Student: The target is a condensation domain-containing protein from Alcaligenaceae.

Target sequence: LVAHCASGAQGVTPSDFPLAGLDRASLAALPIGAPVSQWEDIYPVTPMQAGMLFHSAWAQTEGEADEPAYVNQLCVDVQGLDEARFEAAWAAALARHAVLRTGFVQGAGAPLQWVAREVAAPFERRELPGADAAQLRALARQARQGGFDLSRPPLMRLLLVRTGADRHHFIWTHH

Starting binder: MKVKLKKTYDEDLGGYLVEVENPDTDESFTVEITEDDDDDLEVFGEKLKDLGLSRETVVAMAILFQGFKDGTVATITVDD

This is the structural model for those sequences.
């Protein structure tokens, strides 16, 4: 038991993440706020991601921050939803799809992506019986305006609002 | 863009008939999805992409679908 856990946590070396291009010291210095046992993969950002990160950092440095860029949103009005099954489906999707568990960190010379092995589904529920469109749009705006700590996946918000006896409004906000 | 869908259980299929409609273009289709069959979900996703939905939206709709029960009706609004 101890040997199994120790091999995973203590065995992180540059060869574990060959695409990251880091030596042992740089790997050990990565500002990932999770134990190394949670590091599923680490690799370079794409050119599009590099541009996104550069613009975000530059805007904050210059004090020109507008509404967060690169935040997308899906809104669903639904009747007949099974809340427990729905939440379980999101948990399963996070477990199955590494892209949903990926965040960004600044490496020694360049930004990197890192994949968390496990994440909790960031599922939030609210009760707003009879909520009108303006109330729902305000919730969606608030979700977009909050931004994301790009180093801490999952880079999403999952808000399920019960609006009636068998009616829900779902707001998925993601980077 | 808005997309309407309705999920109905079909006893003969042993799964669901999923009707999808884009009310802005009058485009529509129906697919059969048998008990979380990955091949059926892939066909569903490709048809959603044919409506102009992004890959991210298609993935999200596949996840949403798993929370739907018999008779579920949904209207999905995608951020432009």
């Amino acid at each position: 038991l101890v040997a199994h856990c120790a091999s995973g946590a203590q065995g992180v070396t540059p060869s574990d993440f060959p695409l990251a291009g880091l030596d042992r010291a740089s790997l050990a210095a990565l500002p990932i706020g999770a134990p190394v046992s949670q590091w599923e993969d680490i690799y370079p950002v794409t050119p599009m991601q590099a541009g996104m990160l550069f613009h975000s950092a530059w805007a904050q440095t210059e004090g020109e921050a507008d509404e967060p860029a690169y935040v997308n949103q899906l809104c669903v009005d639904v009747q007949g939803l099974d809340e427990a099954r729905f939440e379980a489906a999101w948990a399963a999707a996070l477990a199955r799809h590494a892209v949903l568990r990926t965040g960004f960190v600044q490496g020694a010379g360049a930004p990197l992506q890192w994949v968390a092995r496990e994440v909790a589904a960031p599922f939030e529920r609210r009760e707003l019986p009879g909520a009108d469109a303006a109330q729902l749009r305000a919730l969606a705006r608030q979700a977009r305006q909050g931004g994301f700590d790009l180093s801490r996946p999952p880079l999403m918000r999952l808000l399920l609002v019960r609006t009636g006896a068998d009616r829900h409004h779902f707001i998925w906000t993601h980077h | 863009m808005k997309v309407k869908l309705k999920k109905t259980y079909d006893e003969d299929l042993g799964g669901y008939l999923v009707e999808v409609e884009n009310p802005d273009t009058d485009e529509s289709f129906t697919v059969e999805i048998t008990e979380d069959d990955d091949d059926d979900l892939e066909v569903f996703g490709e048809k959603l992409k044919d409506l102009g939905l992004s890959r991210e939206t298609v993935v999200a709709m596949a996840i949403l679908f798993q929370g739907f029960k018999d008779g579920t009706v949904a209207t999905i609004t995608v951020d432009d």

All structures and changes in binding discussed here are computed, and none has been checked by experiment.

What does the binder mutation K69R do?

Tutor: Lys69, in a loop, pairs backbones with target Gly80 and forms a salt bridge with target Asp166. Arginine is predicted to stabilize the complex, giving us our working design. It keeps both interactions, touches target Asp82 and hydrogen-bonds to the backbone of target Leu81. Its extra hydrogen-bond donors probably suit this target loop.

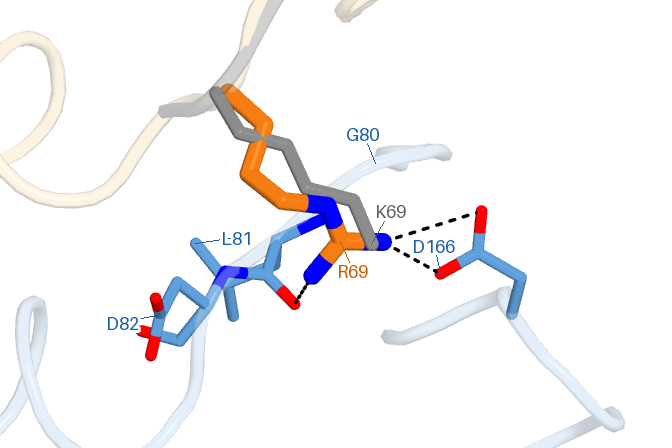
K69R beside target Gly80, Leu81, Asp82 and Asp166, with the old side chain gray, the new one orange and target residues blue. In every panel, a dashed line is a polar contact in that particular model; the description keeps to bonds found in a majority of the models.

Student: What about R69N?

Tutor: It replaces the arginine bridging to target Asp166, and is predicted to be neutral, so Arg69 stays. Asparagine loses the salt bridge but hydrogen-bonds to the backbone of target Gly80 and Asp82, which may compensate.

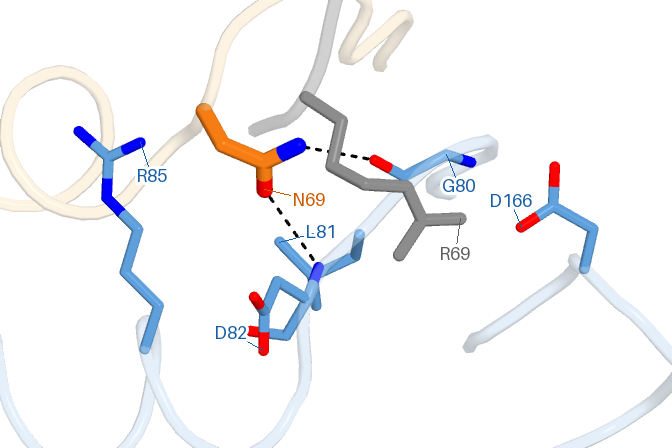
R69N with target Gly80, Leu81, Asp82, Arg85 and Asp166.

Student: And Q66H?

Tutor: Gln66, in the binder's second helix, rests against target Ala89. Predicted affinity hardly moves, and we keep glutamine. Histidine preserves that contact, while backbone hydrogen bonds appear at target Arg85 and vanish at Gly80 and Asp82, perhaps an even trade.

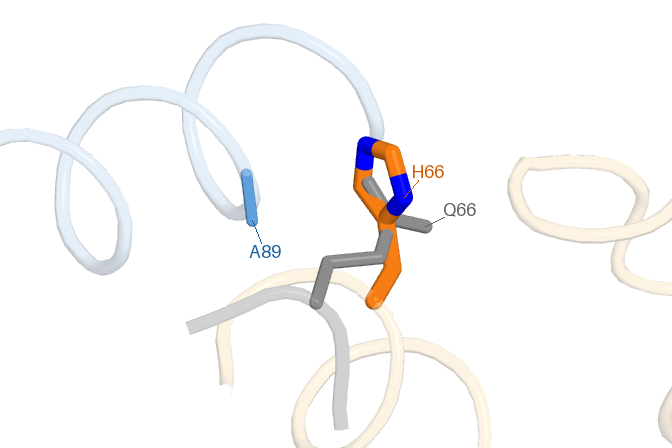
Q66H beside target Ala89.

Student: How does E56K/Q66S/I76V fare?

Tutor: Glu56, in the same helix, grazes target Trp172 and His174. Gln66 meets target Ala89, and Ile76, in the fourth strand, lies against target Leu74 and Val76. The variant scores below the working design. Lys56 gains contact with both rings and binder Val76 keeps isoleucine's partners, but Ser66 scarcely reaches the target. Smaller side chains or the reversed charge could be responsible.

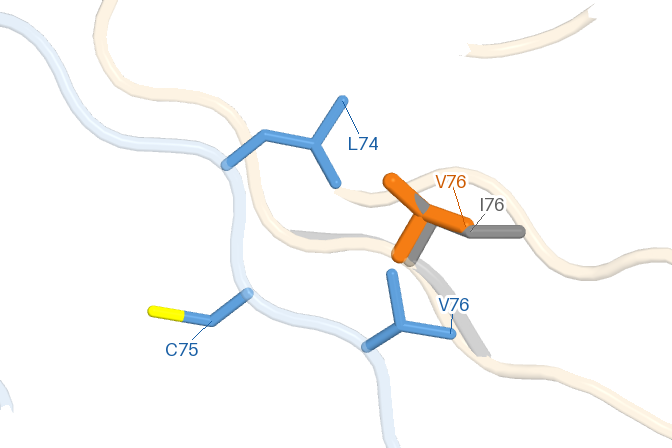
I76V with target Leu74, Cys75 and Val76.

Student: What does Q66R do alone?

Tutor: It again replaces the glutamine on target Ala89, and is predicted to bind worse. Arginine retains that contact and adds a backbone hydrogen bond to target Arg85, so the contacts don't explain the loss. Repulsion between the two arginines is one possibility.

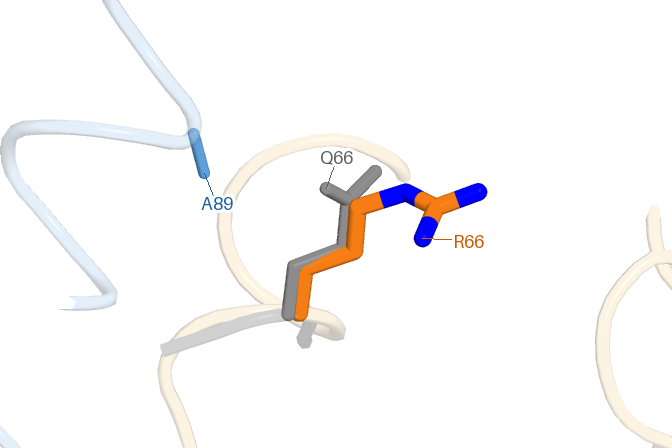
Q66R beside target Ala89.

Student: What happens with I63V/A74T/V78I?

Tutor: Ile63 sits against Ala89, Trp90 and Ala93 of a target helix. In the binder's strand, Ala74 touches target Val78, and binder Val78 touches target Leu74. Predicted affinity rises, and this becomes the working design. The binder shifts: Val63 meets target Phe86, Ala89 and Trp90, Thr74 hydrogen-bonds to the backbone of target Gln79, and Ile78 covers target Leu74 and Val76. Binder Asp38 also forms a salt bridge with target Arg96. Threonine and isoleucine suit strands, which may help, but no mutation can be credited alone.

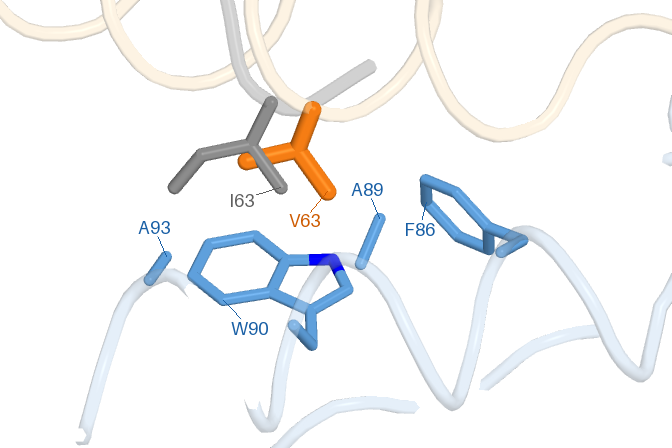
I63V with target Phe86, Ala89, Trp90 and Ala93.

Student: What about T72A?

Tutor: Thr72, in that strand, only brushes target Gln79 and Gly80. Alanine is predicted to be strongly deleterious. It still grazes Gly80, but elsewhere the binder loses its salt bridge to target Arg96 and contacts from Val59 and Leu64. So little direct contact cannot explain this; branched threonine may hold the strand in shape.

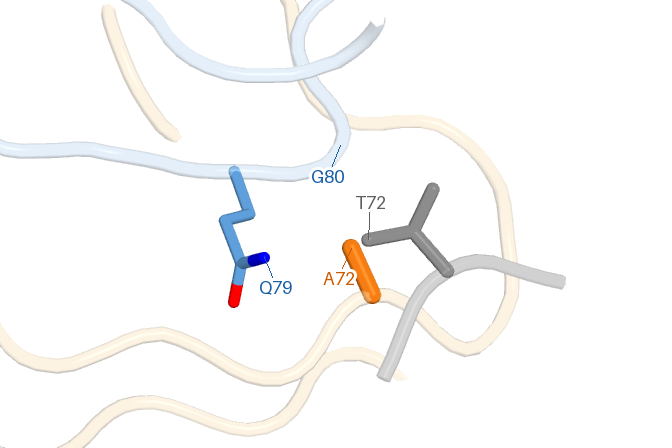
T72A near target Gln79 and Gly80.

Student: And G67N/F68R/I76L?

Tutor: Gly67 pairs backbones with target Asp82. Phe68, in the following loop, nestles against target Val78, Gly80 and Leu81, and Ile76 also touches that valine. Together these are predicted to destabilize the complex severely. The binder moves, Asn67 trades the backbone bond for contact with target Phe86, Arg68 keeps only target Val78, and Leu76 meets target Leu74 and Val76. A charge in the ring's nonpolar site is a plausible cost, as is losing glycine's flexibility.

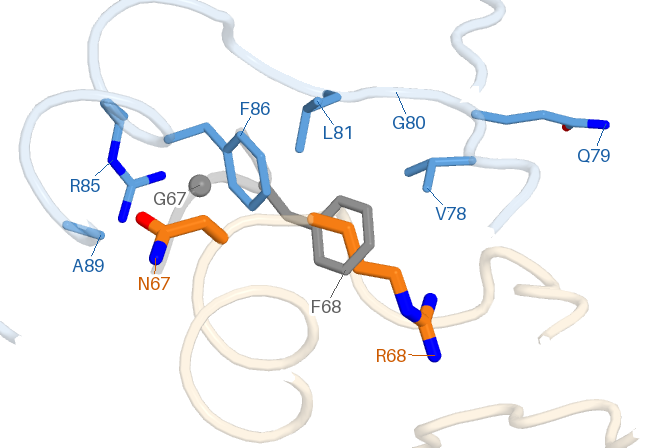
F68R and G67N with target Val78, Gln79, Gly80, Leu81, Arg85, Phe86 and Ala89.

Student: How does F68K/I78M/D79E compare?

Tutor: Phe68 occupies that same site, Ile78 covers target Leu74 and Val76, and Asp79 pairs backbones with target Cys75. This scores far below the working design. Lys68 hydrogen-bonds to the backbone of target Gln79 but loses the ring's packing, Met78 keeps only Leu74, and Glu79 touches Cys75 without the pairing. Both nonpolar contact and strand pairing seem to suffer.

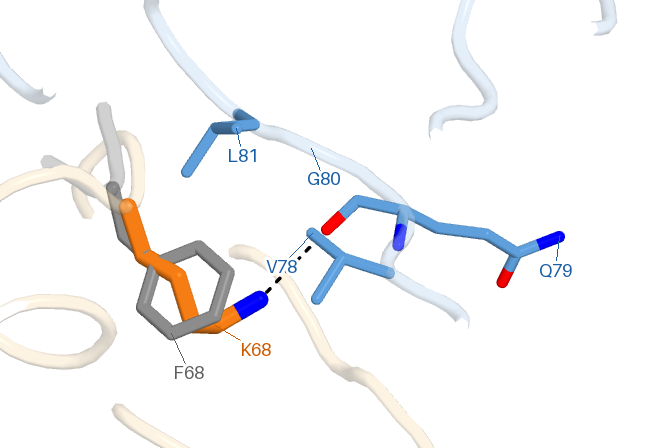
F68K with target Val78, Gln79, Gly80 and Leu81.

Student: What of E56D/G67V/F68H?

Tutor: Glu56 now hydrogen-bonds to target His174, while Gly67 and Phe68 grip the target loop around Leu81. Predicted affinity falls sharply. No reliable placement of the binder emerges, leaving no contacts to interpret. Valine might crowd the glycine's position, and histidine is more polar than phenylalanine.

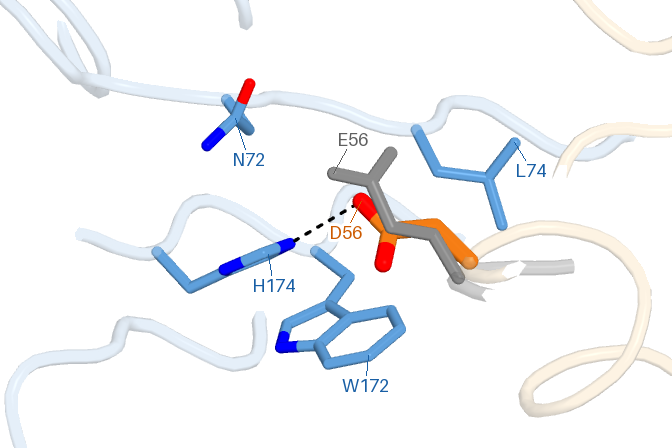
E56D with target Asn72, Leu74, Trp172 and His174.

Student: And E56I/L64A/Q66I?

Tutor: Glu56 bonds to target His174, Leu64 leans on target Leu81 and Phe86, and Gln66 on target Ala89. The variant is predicted to bind much worse. Ile56 touches target Leu74, Trp172 and His174 but cannot make the hydrogen bond. Ile66 keeps Ala89, while Ala64 reaches only Phe86. Shrinking the leucine may leave a cavity, though this round doesn't isolate it.

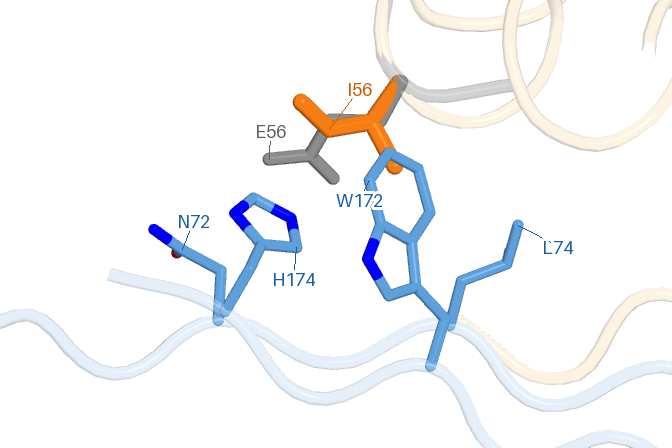
E56I with target Asn72, Leu74, Trp172 and His174.

Student: What does L41M/Q66L/F68Y do?

Tutor: Leu41, in the first helix, just skims target Arg96. Gln66 touches target Ala89, and Phe68 touches target Val78, Gly80 and Leu81. The set is predicted to be highly deleterious. Met41 has no lasting contact, Leu66 stays on Ala89, and Tyr68 loses Val78. Binder Leu64 also leaves target Leu81. The added hydroxyl may fit poorly, but the other mutations could contribute.

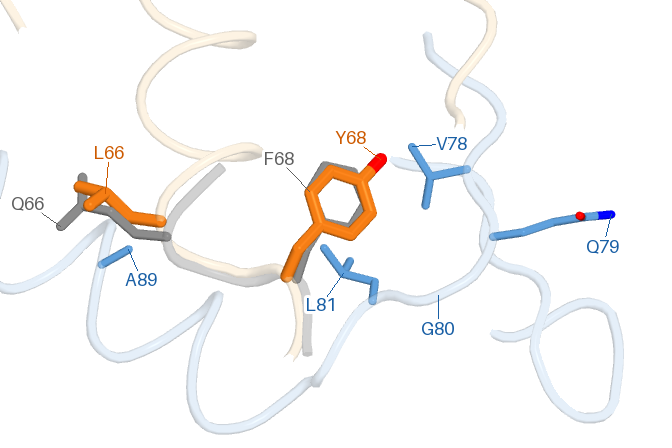
F68Y and Q66L with target Val78, Gln79, Gly80, Leu81 and Ala89.

Student: What about Q66P?

Tutor: Swapping the glutamine beside target Ala89 for proline is predicted to destabilize the complex. That contact survives, but the helix's other contacts rearrange: binder Glu56 loses its packing against target His174, and Val63 leaves target Phe86 while gaining Trp172. Proline lacks a backbone NH and probably distorts the helix.

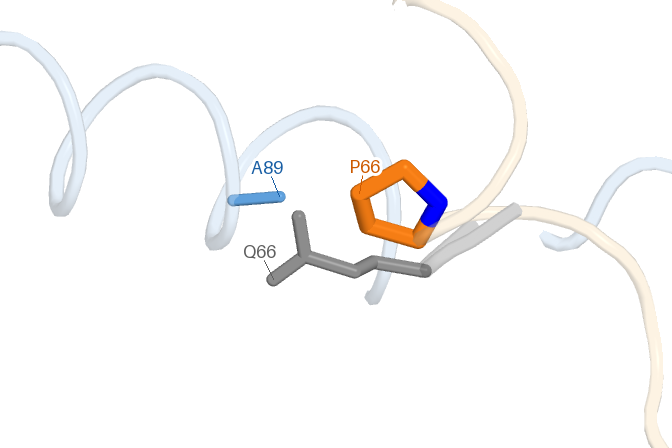
Q66P beside target Ala89.

Student: And K7R/T77R/I78V?

Tutor: Lys7, in the first strand, lies near the like charge of target Arg85. Thr77 pairs backbones with target Asp77, and Ile78 covers target Leu74 and Val76. Predicted affinity drops steeply, and the binder's placement is too uncertain to read contacts. Earlier designs tolerate valine at 78, so suspicion leans toward the arginines.

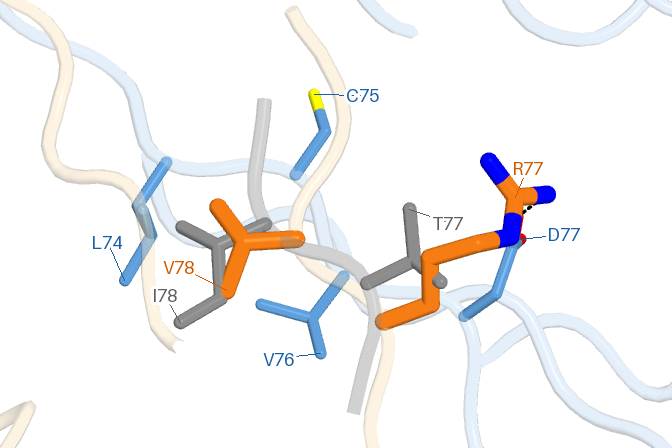
T77R and I78V with target Leu74, Cys75, Val76 and Asp77.

Student: How about D12N/E56D/V63I?

Tutor: Asp12, in a loop, has no persistent target contact. Glu56 bonds to target His174, and Val63 touches target Phe86, Ala89 and Trp90. The combination is predicted to be beneficial and is carried forward. Asn12 stays clear of the target, Asp56 keeps the hydrogen bond and touches target Trp172, and the restored Ile63 adds target Ala93. Fuller packing may explain the gain, though the mutations aren't separated. Since E56D is tolerated here, its earlier poor showing more likely reflects G67V or F68H.

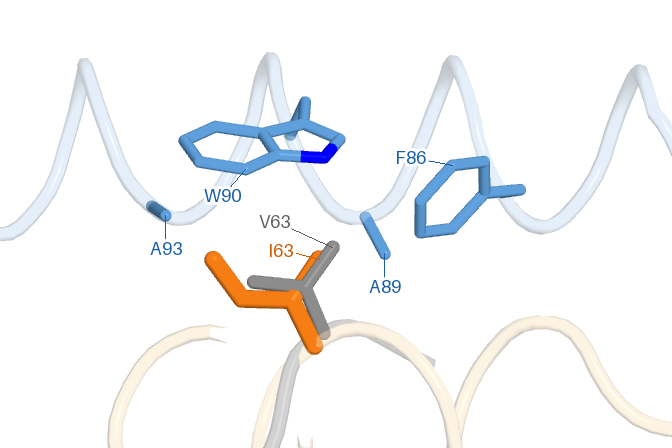
V63I with target Phe86, Ala89, Trp90 and Ala93.

Student: Which design is best overall?

Tutor: This one, carrying D12N/E56D/K69R/A74T/V78I. It is predicted to bind far better than the start, with a confidently modelled interface.

Final binder: MKVKLKKTYDENLGGYLVEVENPDTDESFTVEITEDDDDDLEVFGEKLKDLGLSRDTVVAMAILFQGFRDGTVTTITIDD

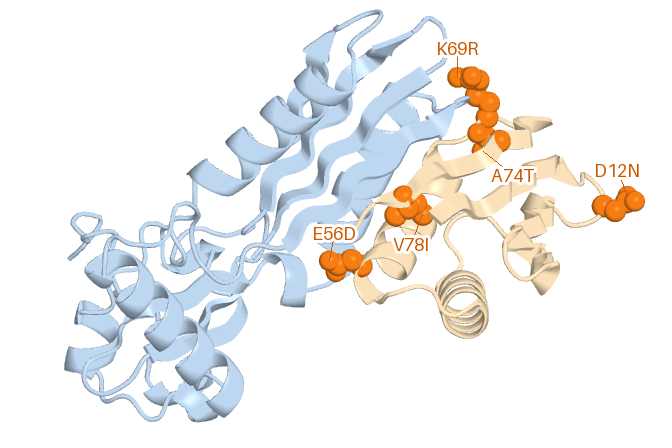
The final complex, with the target pale blue, the binder pale orange and side chains that differ from the start as orange spheres.

Student: So what does this target want from a binder?

Tutor: The predictions favor a helix and a strand covering its nonpolar face. On the helix, that means aliphatic side chains at 63 and 64 against target Phe86 and its neighbors, and an acid at 56 to bond with target His174. At the target loop, they favor Gly67, Phe68 and a hydrogen-bonding residue at 69, where arginine and asparagine do similarly well.

The binder's strand does best with threonine at 72 and 74, isoleucine at 76 and 78, and backbone pairing from 77 and 79 to target Asp77 and Cys75.

The predictions disfavor alanine at 72 and arginine or proline at 66. They also argue against replacing Gly67 or Phe68, shrinking Leu64 or putting arginine at 77, though those warnings come only from combined mutations.